# Mutations in a nanobody designed against bacterial thiazole synthase

Target, bacterial thiazole synthase: MSETETHSVTVNGEHRRVAAGTTVAGLVGELGLDPARVAVERNLEIVPRSTLAQVLVEDGDDYEVVHFVGGG

Starting nanobody (VHH), numbered sequentially: EVQLVESGGGLVQPGGSLRLSCAASGFTSSRAPLGWFRQAPGQEREFVAWILWRSGNAYYSDSAKGRFTISRDNAKNTVYLQMNSLKPEDTGVYFCAKKNNLLSVSLEDYSWGQGTQVTVSS

Computed backbone of the complex, before any changes:
Amino acid sequence: MSETETHSVTVNGEHRRVAAGTTVAGLVGELGLDPARVAVERNLEIVPRSTLAQVLVEDGDDYEVVHFVGGG
Amino acid sequence: EVQLVESGGGLVQPGGSLRLSCAASGFTSSRAPLGWFRQAPGQEREFVAWILWRSGNAYYSDSAKGRFTISRDNAKNTVYLQMNSLKPEDTGVYFCAKKNNLLSVSLEDYSWGQGTQVTVSS
């Protein structure tokens, strides 16, 4: 058994699979986004921007990722 | 088809308060955030406040923090913006918005209401 283990998650209502060990910042990067410019909620709780690179994605996680538009 | 109808705008003196409402309809599964933008004459629309459907968490621009409160009544599918301590620079047309693509920065990917005028004048 040499296949990489993956997690099944939902991002903005769409199913995705990510490799085990992926951080939330890594997940944001897979979406093509800069972690510094998004708001992320994991299982209905805010993931502080400063912790995105430290929080691991877990199987069954439900993410809402929003890219802010300009101004403030 | 998404429909957003704003109300509650008006003329108010500095320091005053207004409560804006946005009645939303036309979508069967509301997972998209709703929010408020504003546009002063000669300027681009700017973000004011955002509320996520599922969590109910609110996000604010720097100019809105501490003065404005966004809320949502999911049973009525209505979003509110309570604006306190209003200043002349808050003058503009306030638009309710639905973000159709959470990952896009383009305002063309939003659904917009017709707007409600807020005028803060001494």
């Amino acid at each position: 058994m040499s296949e990489t283990e993956t997690h099944s998650v939902t991002v903005n209502g769409e199913h995705r699979r990510v490799a085990a060990g992926t951080t939330v910042a890594g997940l944001v990067g897979e979406l093509g986004l800069d972690p510094a410019r998004v708001a992320v909620e994991r299982n209905l709780e805010i993931v502080p921007r400063s912790t995105l690179a430290q929080v691991l994605v877990e199987d069954g996680d439900d993410y809402e990722v929003v890219h802010f538009v300009g101004g403030g | 088809e998404v429909q957003l109808v704003e109300s509650g705008g008006g003329l108010v003196q500095p320091g005053g308060s207004l409560r804006l409402s946005c009645a939303a309809s036309g979508f069967t599964s509301s997972r998209a955030p709703l929010g408020w933008f504003r546009q002063a004459p000669g300027q681009e629309r700017e973000f004011v406040a955002w509320i996520l459907w599922r969590s109910g968490n609110a996000y604010y621009s720097d100019s809105a923090k501490g003065r404005f409160t966004i809320s949502r009544d999911n049973a009525k599918n209505t979003v509110y913006l309570q604006m306190n301590s209003l200043k002349p620079e808050d003058t503009g047309v306030y638009f309710c918005a639905k973000k159709n693509n959470l990952l896009s920065v383009s305002l063309e990917d939003y659904s917009w209401g017709q707007g409600t005028q807020v005028t803060v004048s001494s």

All structures and binding effects described here are computed predictions, and none was measured.

Trial 1. The mutation p.Val105Leu lengthens a CDR3 side chain of the binder that rests against target His67. It is predicted to be neutral and is not kept. The binder shifts, leaving Leu105 just grazing target Glu30. Binder Pro33 meets target Asn12 and Val66, and binder Trp50 takes over from Lys99 in hydrogen bonding to the target His67 backbone, so gains may offset losses.

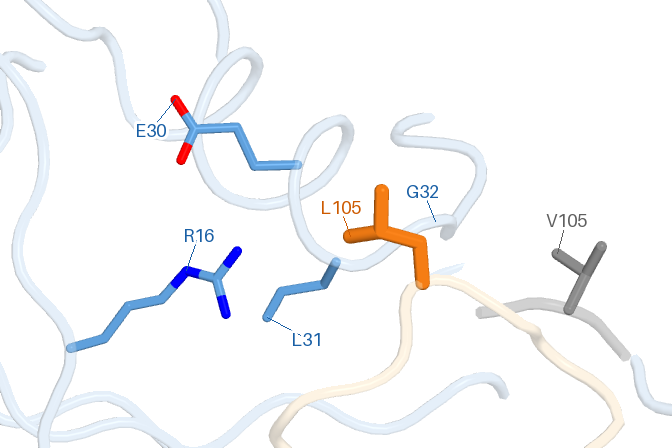
Binder p.Val105Leu (old side chain gray, new orange) with target Arg16, Glu30, Leu31 and Gly32 (blue), the old binder superposed on the new pose. Throughout, dashed lines are the polar contacts of just the one model drawn; the text follows the consensus of the predictions, so the two can differ.

Trial 2. In CDR2, p.Tyr59Asp replaces a tyrosine that contacts target Ala39, Glu41 and Phe68 and hydrogen bonds to Glu41. The change is predicted to be deleterious, and Tyr59 stays. No reliable complex emerges, but aspartate would plausibly lose the ring's packing and bring a repelling charge near Glu41.

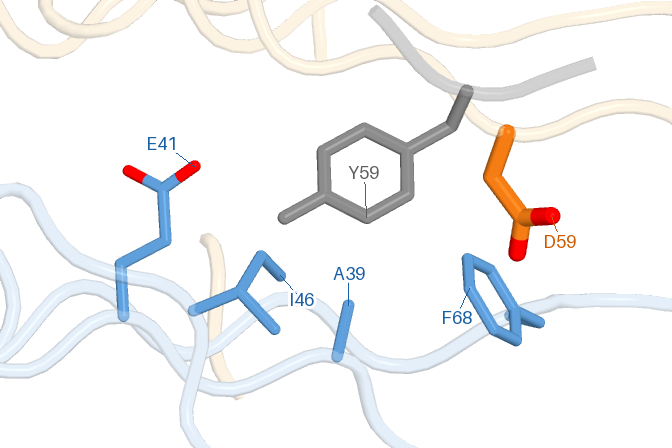
Binder p.Tyr59Asp with target Ala39, Glu41, Ile46 and Phe68.

Trial 3. The CDR2 mutation p.Leu52Pro alters a residue lying against target Glu41. It is predicted to be harmful and is discarded. The binder's placement becomes uncertain. Proline restricts the backbone and lacks an amide hydrogen, so it may distort a segment where leucine fits well.

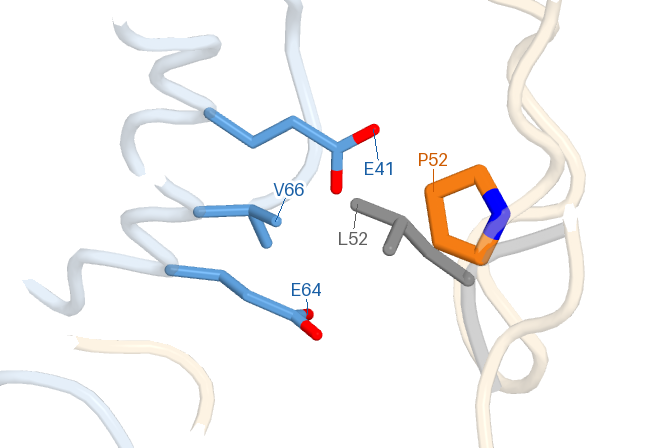
Binder p.Leu52Pro with target Glu41, Glu64 and Val66.

Trial 4. With p.Tyr59Asn, a small, uncharged amide replaces the ring that touches target Ala39, Glu41 and Phe68. The predicted effect is deleterious, so tyrosine is retained. The complex cannot be modelled with confidence. Because asparagine carries no charge, lost reach and packing seem a better shared explanation for this and the aspartate result than repulsion alone.

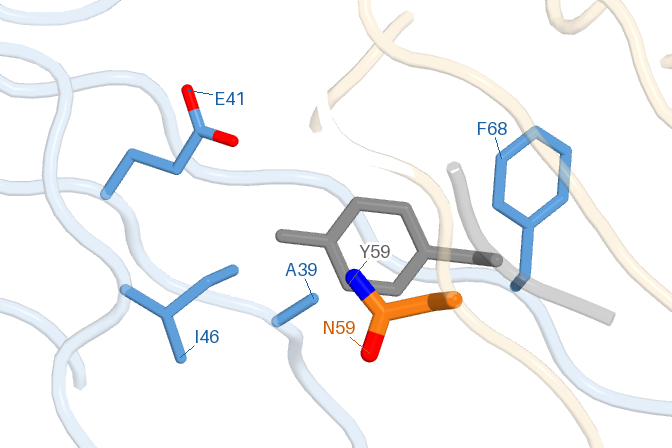
Binder p.Tyr59Asn with target Ala39, Glu41, Ile46 and Phe68.

Trial 5. In CDR3, p.Leu103Ala trims a residue that contacts target Leu33 and Val65 and hydrogen bonds through its backbone to His67. This is predicted to be harmless, though it is not adopted. Ala103 only brushes target Leu31, and the binder shifts with the same exchange of contacts as in trial 1, which may compensate for the lost hydrophobic packing.

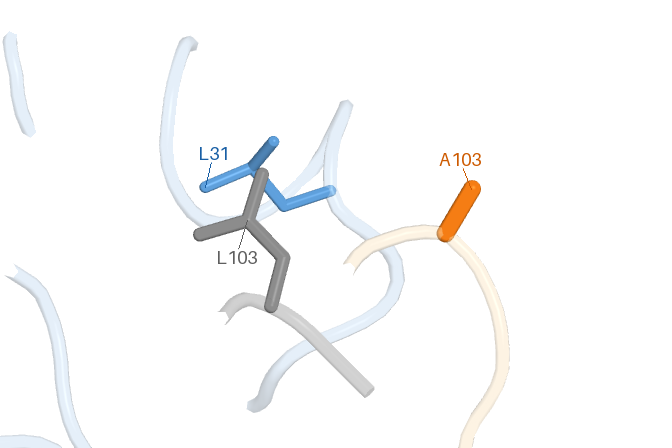
Binder p.Leu103Ala with target Leu31, the old binder superposed on the new pose.

Trial 6. The mutation p.Arg54Ile replaces a CDR2 arginine that lies against target Leu44 and forms a salt bridge with Asp62. Predicted to be harmful, it is dropped. There is no dependable model of the new contacts, but isoleucine cannot pair with a carboxylate, which suggests that arginine's charge and reach matter here.

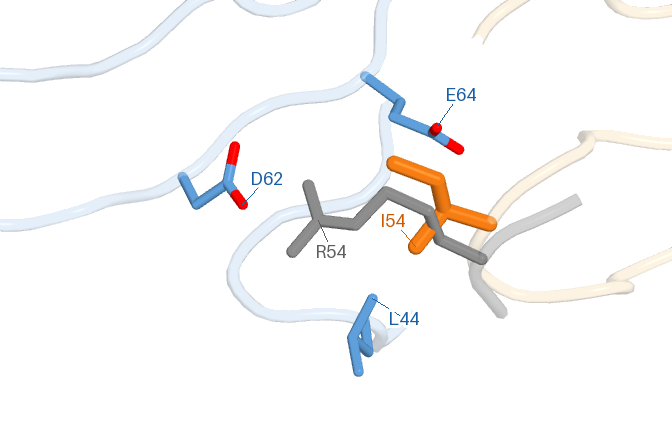
Binder p.Arg54Ile with target Leu44, Asp62 and Glu64.

Trial 7. In CDR3, p.Tyr110Ile exchanges an aromatic residue touching target Val69 for a branched aliphatic one. The mutation is predicted to be beneficial and becomes part of the best design so far. Ile110 keeps the Val69 contact, and binder framework residue Phe37 now reaches that valine too. The smaller side chain may let these nonpolar groups fit together more closely.

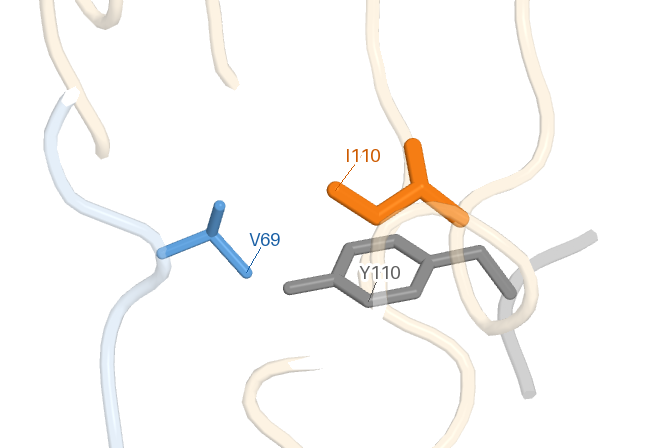
Binder p.Tyr110Ile with target Val69.

Trial 8. On the Ile110 background, p.Ser55Phe enlarges a CDR2 residue that hydrogen bonds to target Glu41 and touches Leu44. It is predicted to be strongly deleterious and is rejected. No trustworthy arrangement of the two proteins is obtained. Phenylalanine has no hydroxyl to offer Glu41 and is probably too bulky for this site.

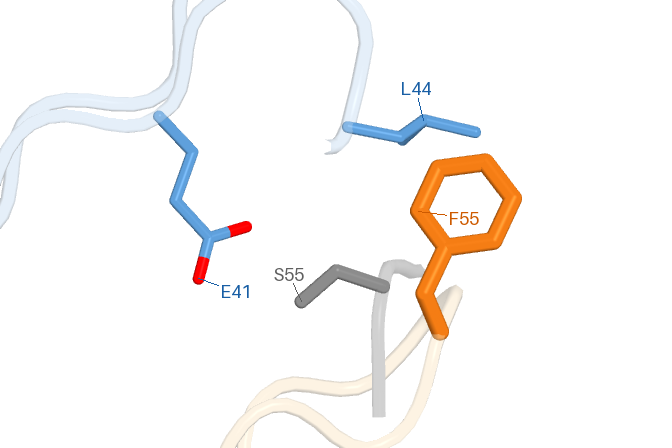
Binder p.Ser55Phe with target Glu41 and Leu44, the variant superposed on the earlier design's pose.

Trial 9. The mutation p.Leu52Tyr replaces a leucine that, in the best design so far, contacts target Glu41, Glu64, Val66 and Phe68. A harmful effect is predicted, and Leu52 stays. The variant's contacts are uncertain, although a long, rigid ring may be hard to accommodate in such an enclosed position.

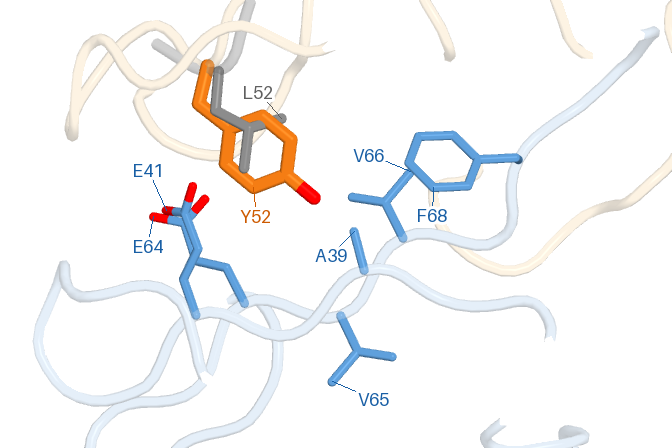
Binder p.Leu52Tyr with target Ala39, Glu41, Glu64, Val65, Val66 and Phe68.

Trial 10. Binder Tyr59 now touches target Ala39, Ile46 and Phe68 and hydrogen bonds to Glu41, and p.Tyr59Leu makes it purely hydrophobic. The substitution is predicted to be deleterious and is not kept. Leu59 still meets Ala39 and Phe68, and binder Pro33 gains target Val66, but the Ile46 contact and the hydrogen bond are gone. Hydrophobicity alone appears insufficient here.

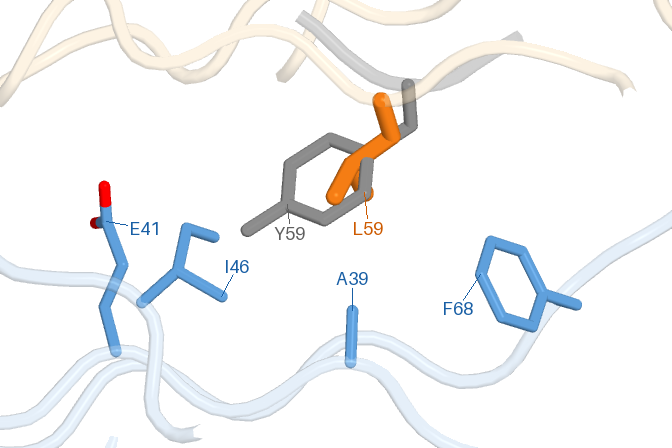
Binder p.Tyr59Leu with target Ala39, Glu41, Ile46 and Phe68.

Trial 11. In CDR2, p.Trp50Leu shrinks a residue that sits against target Phe68. This is predicted to be harmful, so tryptophan remains. Leu50 still touches Phe68, joined by binder Phe47, while binder Leu102 gains target Glu64 and binder Ser55 loses target Leu44. These contacts do not clearly explain the result, though the broad indole may cover Phe68 better.

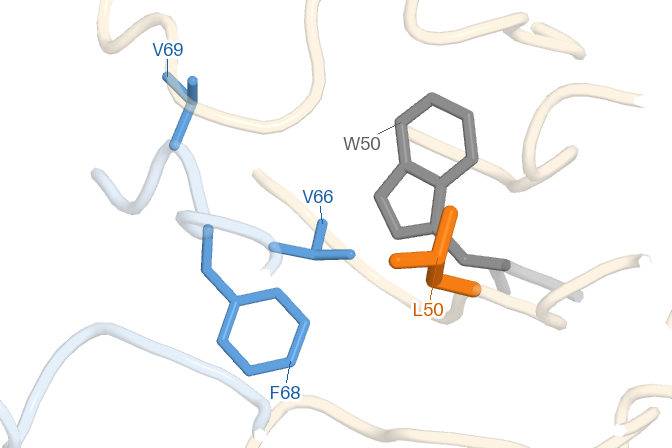
Binder p.Trp50Leu with target Val66, Phe68 and Val69.

Trial 12. With p.Tyr59Ile, a β-branched side chain replaces the tyrosine that contacts target Ala39, Ile46 and Phe68 and bonds to Glu41. It is predicted to be deleterious and is set aside. The binder cannot be placed reliably. Like the other replacements here, isoleucine lacks both ring and hydroxyl, a combination the site seems to prefer.

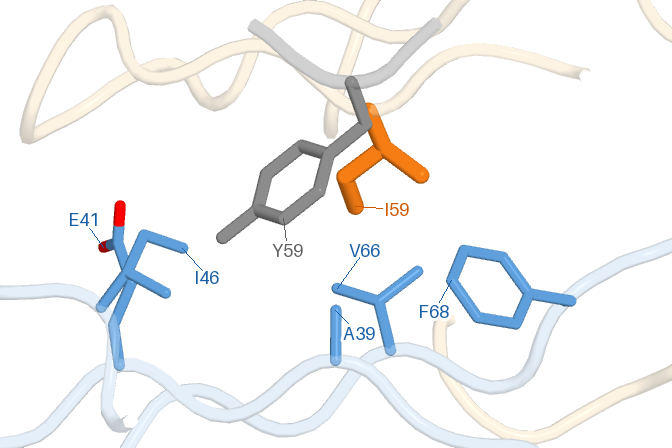
Binder p.Tyr59Ile with target Ala39, Glu41, Ile46, Val66 and Phe68.

Trial 13. The CDR1 mutation p.Pro33Val changes a residue with no consistent target contact. It is predicted to be strongly beneficial and is carried forward alongside Ile110. Val33 rests against Val66 in a target strand, a suitable nonpolar partner. This contact may not account for so large a gain, and removing proline's backbone constraint could also contribute.

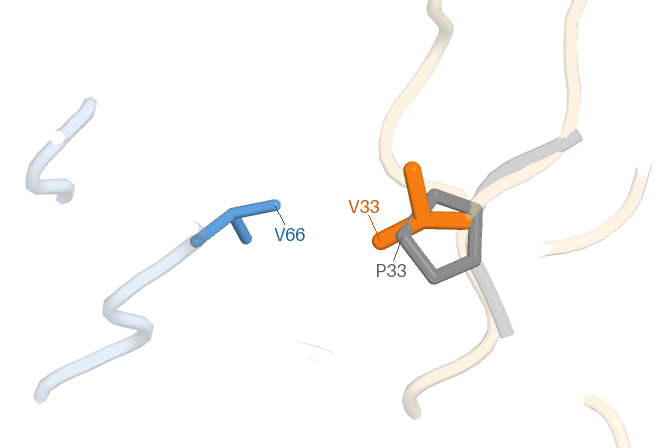
Binder p.Pro33Val with target Val66.

Trial 14. Also in CDR1, p.Arg31Lys replaces an arginine that touches target Asn12, Gly13 and Glu64 and forms salt bridges with Asp62 and Glu64. The exchange is predicted to be harmful, and Arg31 stays. Lys31 retains only the Asn12 contact, although binder Leu52 gains target Glu64. Positive charge alone seems inadequate, probably because arginine's broad guanidinium group can span both carboxylates.

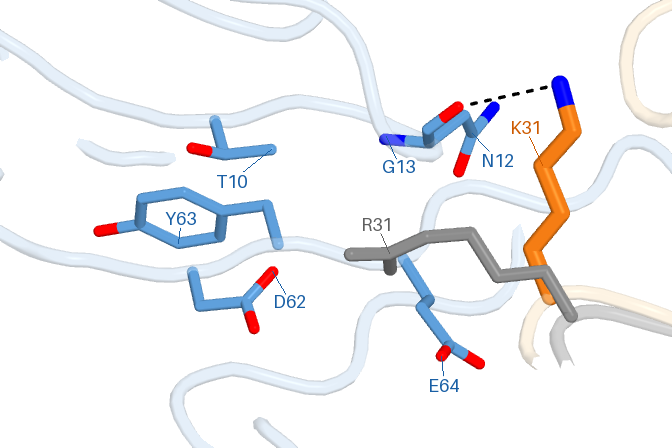
Binder p.Arg31Lys with target Asn12, Gly13, Asp62 and Glu64.

Trial 15. In CDR3, p.Leu102Trp enlarges a residue whose only steady contact in the best design so far is a backbone-to-backbone hydrogen bond with target His67. Predicted to be helpful, it joins Val33 and Ile110. Trp102 preserves that bond and lies across target Asn12, Glu64 and Val66. This coverage apparently outweighs the contacts lost by binder Arg31, Asn57 and Tyr59 with target Asn12, the Leu44 backbone and Ile46, respectively.

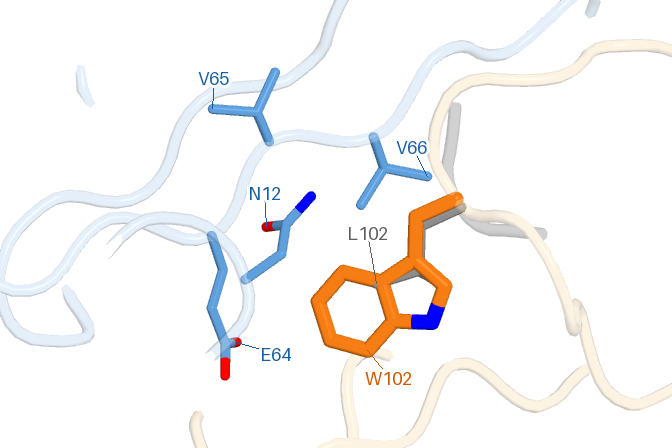
Binder p.Leu102Trp with target Asn12, Glu64, Val65 and Val66.

Trial 16. The mutation p.Val105Asn puts a polar amide where valine now touches target His67 and Val69. Its predicted effect is neutral, and the best design so far is unchanged. Asn105 keeps only His67, while binder Val33 and Tyr59 pick up target Val66 and Ile46, respectively. Together with the leucine result, this suggests a tolerant position.

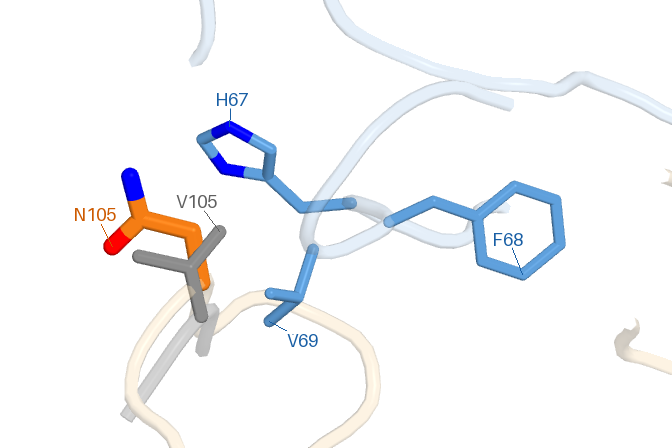
Binder p.Val105Asn with target His67, Phe68 and Val69.

Trial 17. With p.Leu103Trp, an indole replaces the side chain touching target Leu33 and Val65, at a residue whose backbone bonds to His67. The change is predicted to be harmless but is not retained. Trp103 contacts target Leu31 and Leu33 and hydrogen bonds to the Val65 backbone, and the contacts lost in trial 15 return. One workable arrangement seems to replace another.

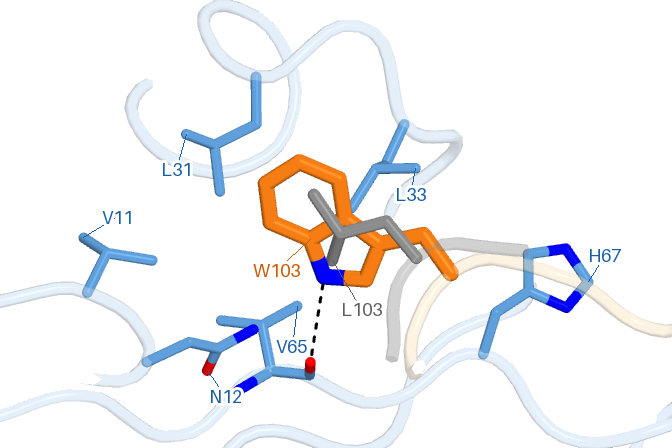
Binder p.Leu103Trp with target Leu31, Leu33, Val65 and His67.

Trial 18. The mutation p.Leu52Tyr is now made with Val33 and Trp102 present, where binder Leu52 contacts target Glu41 and Val66. It is predicted to be strongly deleterious and is discarded. Tyr52 touches target Glu41, Glu64 and Val66 and hydrogen bonds to the backbones of Ala39 and Glu64. These added contacts do not explain the outcome, which may reflect crowding or the cost of burying polar groups.

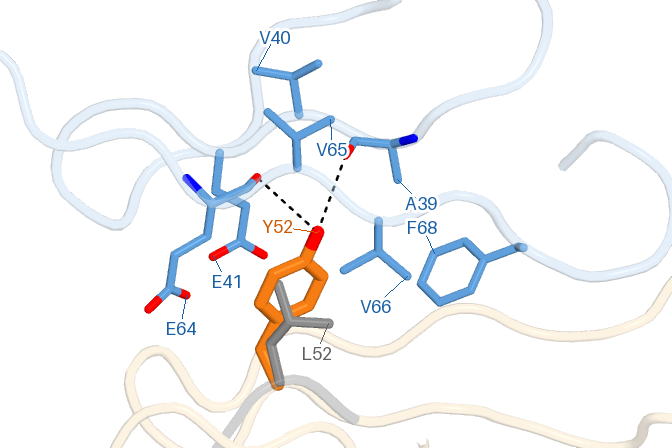
Binder p.Leu52Tyr with target Ala39, Glu41, Glu64 and Val66.

Trial 19. In CDR3, p.Leu103Asp introduces a carboxylate where leucine meets target Leu33 and Val65 and bonds through its backbone to His67. A harmful effect is predicted, so Leu103 stays. Asp103 keeps Leu33 and the backbone bond but loses Val65. Although the contacts lost in trial 15 return, binder Trp102 parts from target Glu64 and Val66. Since alanine and tryptophan are tolerated, charge beside a nonpolar patch is a likelier cause than size.

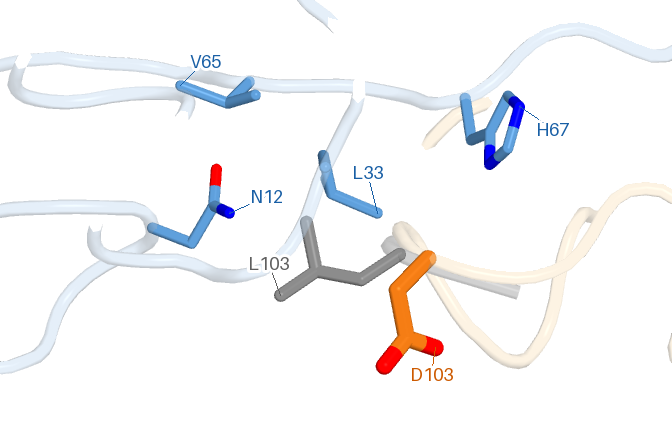
Binder p.Leu103Asp with target Asn12, Leu33, Val65 and His67.

The best design overall is that of trial 15, which carries p.Pro33Val, p.Leu102Trp and p.Tyr110Ile. Together these mutations are predicted to be strongly beneficial relative to the starting nanobody, and the interface is modelled with confidence.

Final nanobody: EVQLVESGGGLVQPGGSLRLSCAASGFTSSRAVLGWFRQAPGQEREFVAWILWRSGNAYYSDSAKGRFTISRDNAKNTVYLQMNSLKPEDTGVYFCAKKNNWLSVSLEDISWGQGTQVTVSS

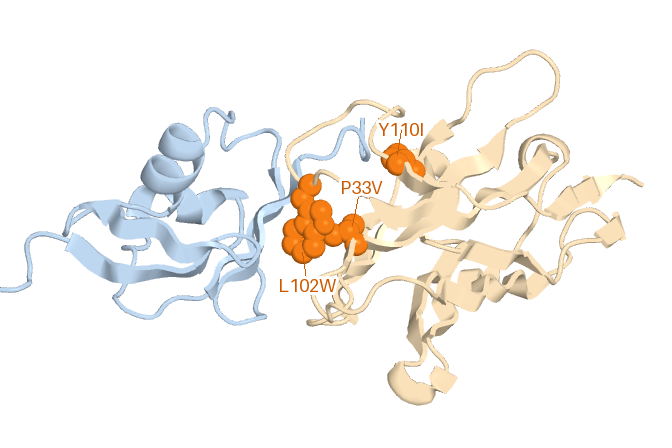
The whole final complex, with the target pale blue, the binder pale orange and the side chains that differ from the start as orange spheres.

Against this target, the predictions favor a binder that pairs with the acidic strand residues and covers the nonpolar surface beside them. Arginines at binder positions 31 and 54 form salt bridges with target Asp62 and Glu64, while binder Ser55, Asn57 and Tyr59 hydrogen bond to target Glu41. Position 55 appears to suit a small polar residue, and position 59 favors tyrosine, whose ring also meets target Ala39 and Phe68.

Around target Val66, Phe68 and Val69, the predictions favor tryptophan at binder positions 50 and 102, leucine at 52, valine at 33 and isoleucine at 110, although the last two show no steady target contact in the final model. Binder Lys99 and the backbone at 102 and 103 hold target His67 through hydrogen bonds. Position 103 accepts nonpolar side chains of very different sizes, and 105 tolerates leucine or asparagine.

The predictions disfavor proline or tyrosine at binder position 52, phenylalanine at 55, leucine at 50, a negative charge at 103 and the loss of Tyr59 or either arginine, even when lysine preserves the charge at 31.